# Designing a minibinder against a lamin tail domain protein

A loop histidine, flanked by a leucine and an arginine, marks one end of a binding site on the lamin tail domain-containing protein of a Candidatus Bathyarchaeota archaeon. Its ring offers both hydrogen bonds and a flat face to lean on. Every structure and effect described here is predicted, and none is measured.

Target sequence: MTMNSYRINNPTNVTLNLMNPGSVAVALIAYHVKDSSGDQYANGNWSGPSIAPGAAISINIVIDGTAFTFHAGMYYTVEIVTLHRYFTFTIP

Starting binder, 64 residues: NNFSHLSGGERARAEREQERREQKEALARLKDLYQDMLASGKSSGKQRRDIKALIKRLERALAA

A model of the two together, with the target as the first chain:
Amino acid sequence: MTMNSYRINNPTNVTLNLMNPGSVAVALIAYHVKDSSGDQYANGNWSGPSIAPGAAISINIVIDGTAFTFHAGMYYTVEIVTLHRYFTFTIP
Amino acid sequence: NNFSHLSGGERARAEREQERREQKEALARLKDLYQDMLASGKSSGKQRRDIKALIKRLERALAA
């Protein structure tokens, strides 16, 4: 799974455009995010989408803003949890 | 990871075994996240409970 693009919509919401280049559908079930200081937010009870083989989707990564917020020009690590593995992406 | 010398049945079994190893690795990373959340003091109780419940759910799935 790859990230084609991202957009910071506001300090607590980022859209990721993801693509499944594989041959098996991928179901997303949780995510967590860290900023450059190592502060983190996790959503372990997320009804994420399923991505069909060869398909692209947009998802919203939402945080509560308590530990950190999203700012342009700052670095974040987003990890997407599936039933089979983690996928890791960086912003920018 | 080089499965090119295997028959179709052997390749399918090797792929299932690799998938199971990846699931175990993902679970280990999730447990590390949980410990980091406990240590940081900045996560909410709900965030921690949801991750712990997810860990238990995946452990049961892997044991089946």

The binder's first helix runs from that histidine, target H84, across strands bearing target Y86, E79 and H32. A binder loop passes target D39, and the second helix returns along target A42, G44 and N45 toward L83. A script chooses the mutations and applies them to the template, meaning the best design so far.

1. The first mutant combines L33Y and I51M. Binder L33, in the first helix, rests on target H32, while I51, in the second, lies against target A42 and G44. In the model, the pair appears to compromise binding, so the template stays. Y33 adds contact with target K34, but M51 only grazes its partners, and binder R29 loses its hydrogen bond to target T88. Looser packing at position 51 may contribute.

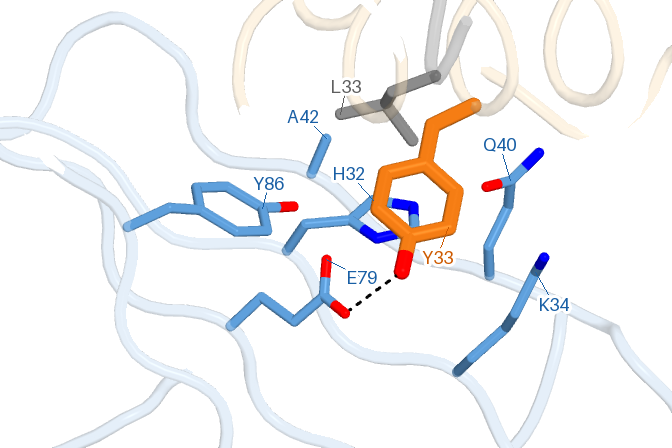
Binder L33Y near target H32 and K34, with the old side chain gray, the new one orange and target residues blue. Throughout, dashed lines are the polar contacts of just the one model drawn; a bond that most other predictions lack is treated as absent in the text.

2. Next come Q23R and L54Q. Binder Q23, in the first helix, hydrogen-bonds to target H84, and L54, in the second, skims target I29, A30 and G44. With these mutations, the binder's predicted hold loosens sharply, and both are dropped. The mutant cannot be placed reliably on the target, so no new contacts are available to explain the loss.

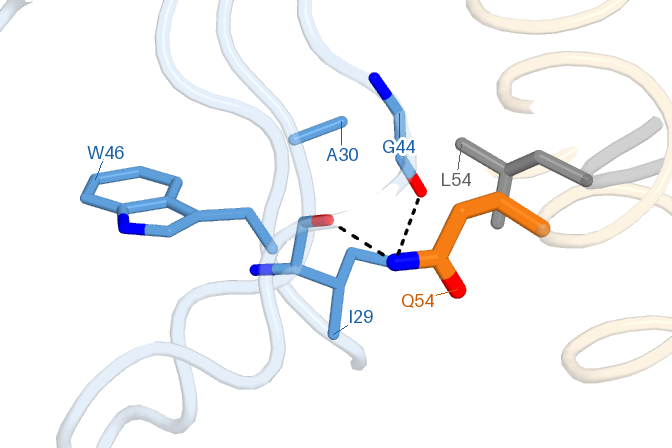
Binder L54Q with target I29, A30, G44 and W46.

3. L33I and L54F change the binder leucines that meet target H32 and lie near target I29, A30 and G44. Swapping them in is expected to leave a far weaker binder, and the template is retained. Again, no dependable binding arrangement emerges. Both replacements are hydrophobic, so side-chain shape probably matters at one position or both.

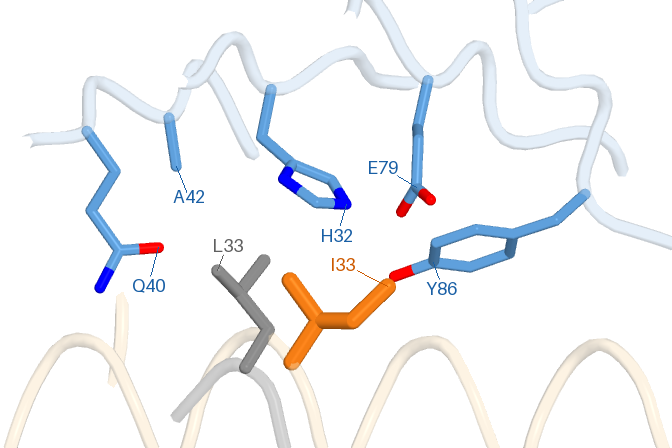
Binder L33I, laid onto the template's pose, with target H32, E79 and Y86.

4. D50E lengthens a second-helix acid that sits against target G44 and N45. If it is introduced, the computed verdict for binding is impairment, so D50 stays. E50 keeps those contacts and hydrogen-bonds to the G44 backbone, but binder D36 loses its salt bridge to target K34, and binder Q47 its hydrogen bond to target D64. Accommodating the longer chain may cost more elsewhere than it earns locally.

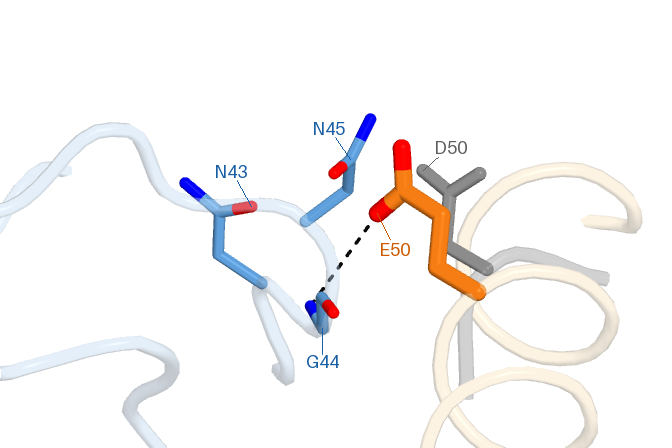
Binder D50E beside target N43, G44 and N45.

5. This mutant carries E19D and R57E. Binder E19, in the first helix, hydrogen-bonds to target H84, and R57, in the second, brushes target L83. Introduced together, they are a predicted setback for binding and are discarded. D19 scarcely reaches target H84 and R85, E57 finds no lasting partner, and other first-helix contacts lapse. Either the shorter reach or the charge reversal could be responsible.

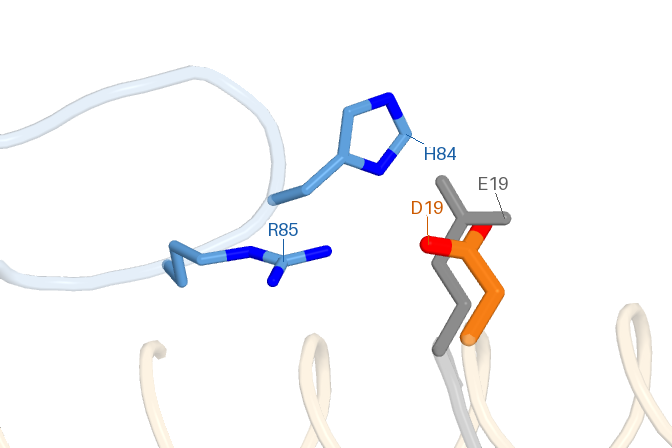
Binder E19D beside target H84 and R85.

6. L58F replaces a second-helix leucine that leans on target L83. By prediction, it appears to boost binding, and this mutant becomes the template. F58 keeps L83 and also reaches target V81. The larger ring plausibly covers more of this hydrophobic patch, shielding it from water.

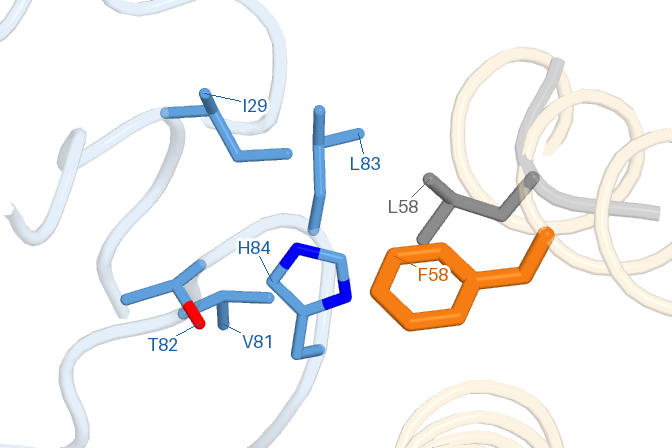
Binder L58F with target I29, V81 and L83.

7. A26M enlarges a first-helix alanine that touches target R85. With it, the modelled hold on the target is essentially unchanged, so A26 remains. M26 spreads over target V81, H84, R85 and Y86, but binder Q23 loses its backbone hydrogen bond with H84. The gain and the loss may cancel.

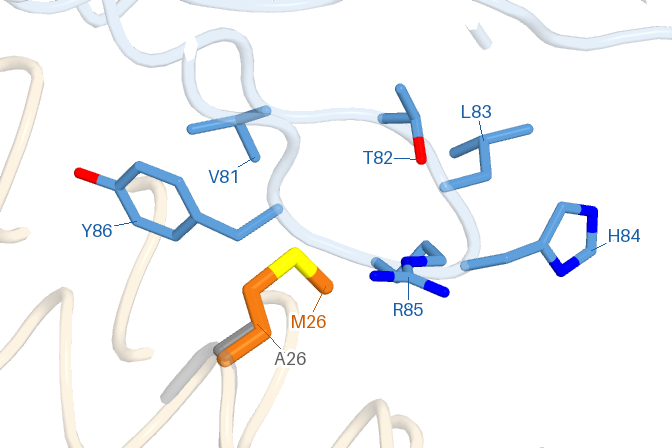
Binder A26M with target V81, H84, R85 and Y86.

8. Q23R returns, now with L54A. In this template, binder Q23 hydrogen-bonds to target H84 and the L83 backbone, while L54 lightly touches target I29, A30, G44 and V81. Swapping in the pair leaves a much weaker predicted binder, which is set aside. R23 keeps the backbone bonds but loses the other hydrogen bond to H84, and A54 merely grazes G44. That lost bond may matter, as may the leucine's bulk, which could support the binder's own helices.

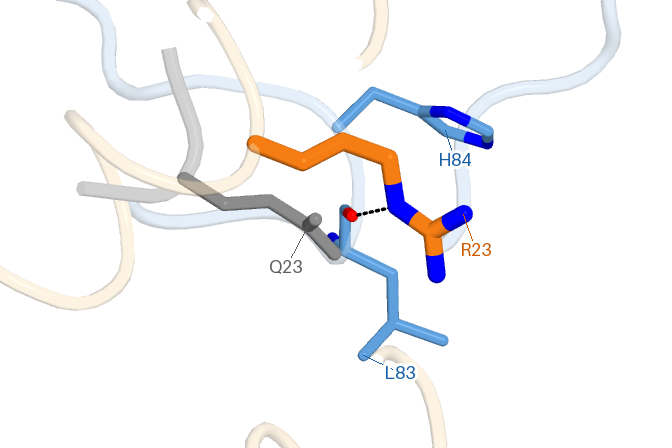
Binder Q23R beside target L83 and H84.

9. A26V and D36S both lie in the first helix, where A26 touches target R85 and D36 forms a salt bridge with target K34. If they are introduced, the computed verdict is improved binding, and both enter the template. V26 contacts target H84, R85 and Y86, and S36 hydrogen-bonds to target Q40. Binder L30 and F58 gain hydrophobic contacts, which may outweigh hydrogen bonds lost at H84. Neither mutation can be credited alone.

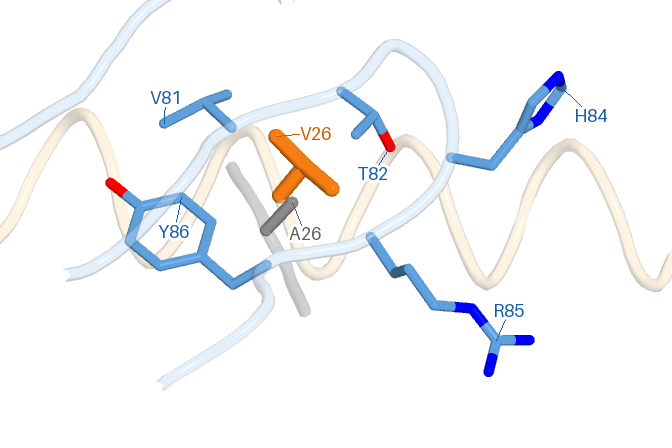
Binder A26V with target H84, R85 and Y86.

10. L54N and F58V alter the second helix, where L54 skims target I29, A30 and G44, and F58 covers target I29 and L83. In this binder, they are an expected setback for binding, and neither is kept. N54 settles against G44, V58 has no lasting target contact, and the binder shifts, losing hydrogen bonds to target Q40 and D64. Removing hydrophobic bulk at both positions may unseat the helix.

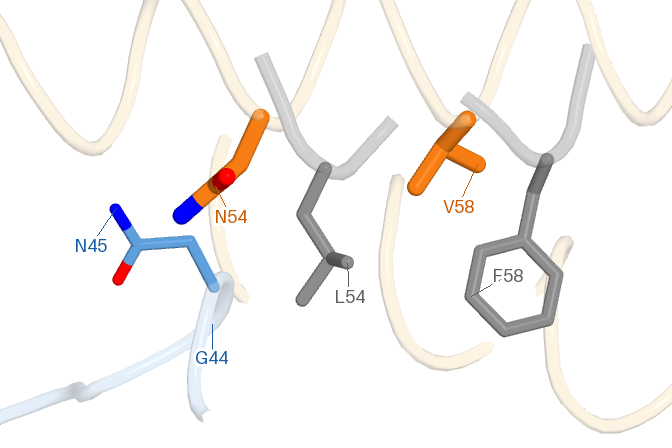
Binder L54N and F58V, with the old binder laid onto the new pose and target G44 and N45 drawn.

11. E22R and R29Y change the first helix. Binder E22 only brushes target H84, while R29 forms a salt bridge with target E79 and rests on target Y86. In the model, the pair appears to boost binding, giving a new template. Y29 hydrogen-bonds to target H32 and E79 and lies against E79, V81 and Y86. R22 touches target R85 despite their shared positive charge. Tyrosine's ring and hydroxyl seem suited to this partly polar surface, though this mutant cannot separate the two mutations.

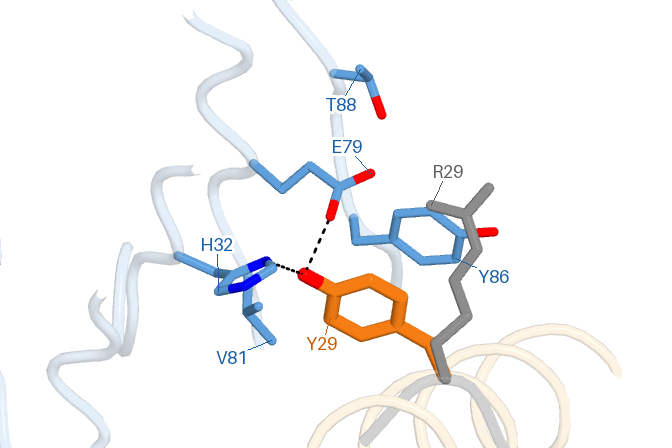
Binder R29Y with target H32, E79, V81 and Y86.

12. E19W replaces the binder glutamate that touches and hydrogen-bonds to target H84. With it, the predicted hold is about the same, and E19 is retained. W19 lies against H84 without the hydrogen bond, binder R22 and V26 also meet H84, and binder Y29 loses its bond to target H32. Added packing may offset the lost polar contacts.

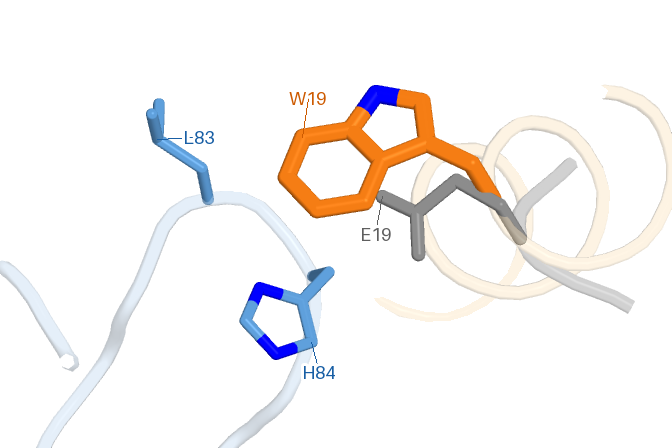
Binder E19W beside target L83 and H84.

13. R22E and S36D restore two starting residues, replacing the arginine beside target R85 and the serine bonded to target Q40. Swapping them in is predicted to leave a roughly equal binder, so the template stands. E22 hydrogen-bonds to target H84 as binder E19 lets go, and D36 keeps only a backbone bond to Q40. Since R22 seems dispensable, Y29 probably accounts for the gain in mutant 11.

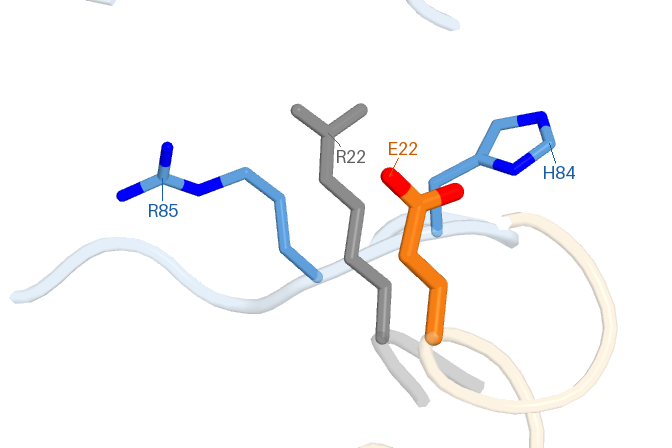
Binder R22E beside target H84 and R85.

14. S36D now comes alone, at the serine whose backbone and side chain both hydrogen-bond to target Q40. If it is introduced, the computed verdict for binding is no real change, and S36 stays. D36 preserves the backbone bond, which suggests that the serine hydroxyl adds little in this template.

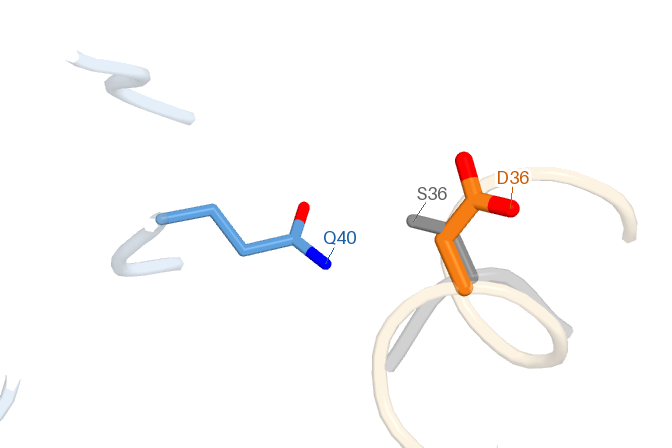
Binder S36D beside target Q40.

15. K46L accompanies F58V in the second helix. Binder K46 grazes target N45, and F58 covers target I29 and L83. Introduced here, the pair is about neutral for predicted binding and is not adopted. L46 has no stable partner and V58 hardly reaches L83, but binder L54 now meets I29 and R57 meets L83. These neighbours may compensate for the missing ring, whereas mutant 10 has no L54 to call on.

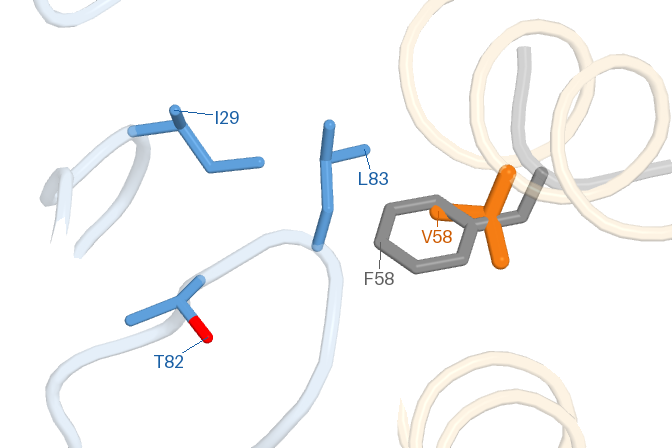
Binder F58V with target I29, T82 and L83.

16. Y29S is paired with K46R. Binder Y29 engages target H32, E79, V81 and Y86, while K46 lies at the edge of target N45. By prediction, the pair appears to compromise binding severely, and it is dropped. S29 retains only Y86, and R46 makes no persistent contact. Losing the tyrosine's packing and hydrogen bonds is the likelier cause, since position 46 has little contact to lose.

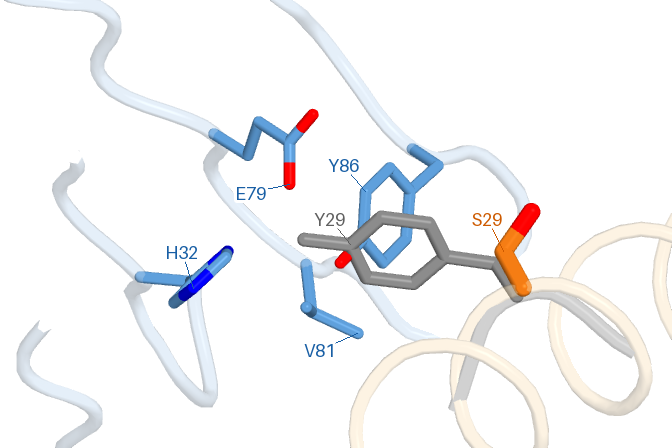
Binder Y29S with target H32, E79, V81 and Y86.

17. V26S puts a small polar residue where binder valine leans on target R85. With it, the modelled hold is about unchanged, and V26 remains. S26 only skims target H84, R85 and Y86, while binder L54 moves onto target I29 and F58 onto target V81. Together with mutant 7, this suggests that position 26 is tolerant.

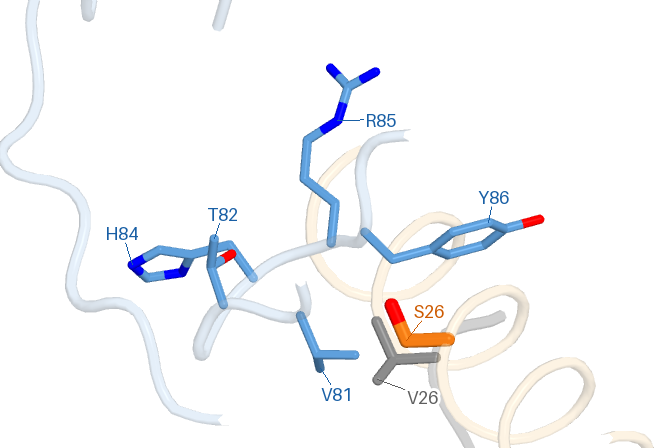
Binder V26S with target H84, R85 and Y86.

18. L33T and M37Y change first-helix residues that rest on target H32 and A42, respectively. Swapping them in is expected to leave a far weaker binder, so the template stays. T33 still touches H32. Y37 contacts target Q40, Y41 and A42 and hydrogen-bonds to the A42 backbone, while binder Q47 loses its own hold on Y41 and A42. The tyrosine may displace Q47, although the smaller, more polar T33 could also contribute.

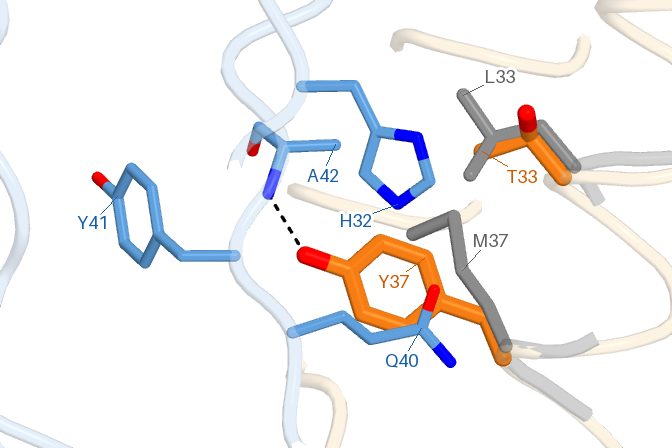
Binder M37Y and L33T with target H32, Q40, Y41 and A42.

The best design overall is mutant 11, which carries E22R, A26V, R29Y, D36S and L58F. It is predicted to bind far better than the starting design, and its interface is modelled with confidence.

Final sequence: NNFSHLSGGERARAEREQERRRQKEVLAYLKDLYQSMLASGKSSGKQRRDIKALIKRFERALAA

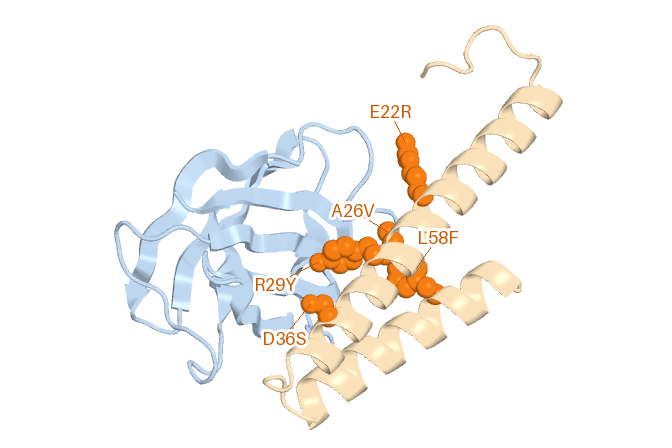
The whole final complex, with the target pale blue, the binder pale orange and side chains that differ from the start as orange spheres.

Against this target, the predictions favor a tyrosine at binder position 29, where it can lie on target V81 and Y86 while hydrogen-bonding to H32 and E79. They also favor hydrophobic bulk on the second helix, facing target I29, V81 and L83. Phenylalanine at 58 helps as a single mutation, although valine is tolerated in a later mutant that retains L54. Leucine is the safest choice at binder positions 33 and 54: every mutant that changes either fares worse, though each also carries a second mutation.

Along target Y41 to N45, the predictions favor keeping binder M37 and I51 for hydrophobic packing on A42, Q47 for its hydrogen bond to the target backbone, and the short acid D50. Near target H84, binder Q23 is a safer choice than arginine, while positions 19, 22, 26 and 36 each accept quite different side chains. The changes to avoid are shrinking position 29, lengthening the acid at 50, stripping hydrophobic bulk from 54 and 58 together, and adding a large residue whose new contacts come at a neighbour's expense.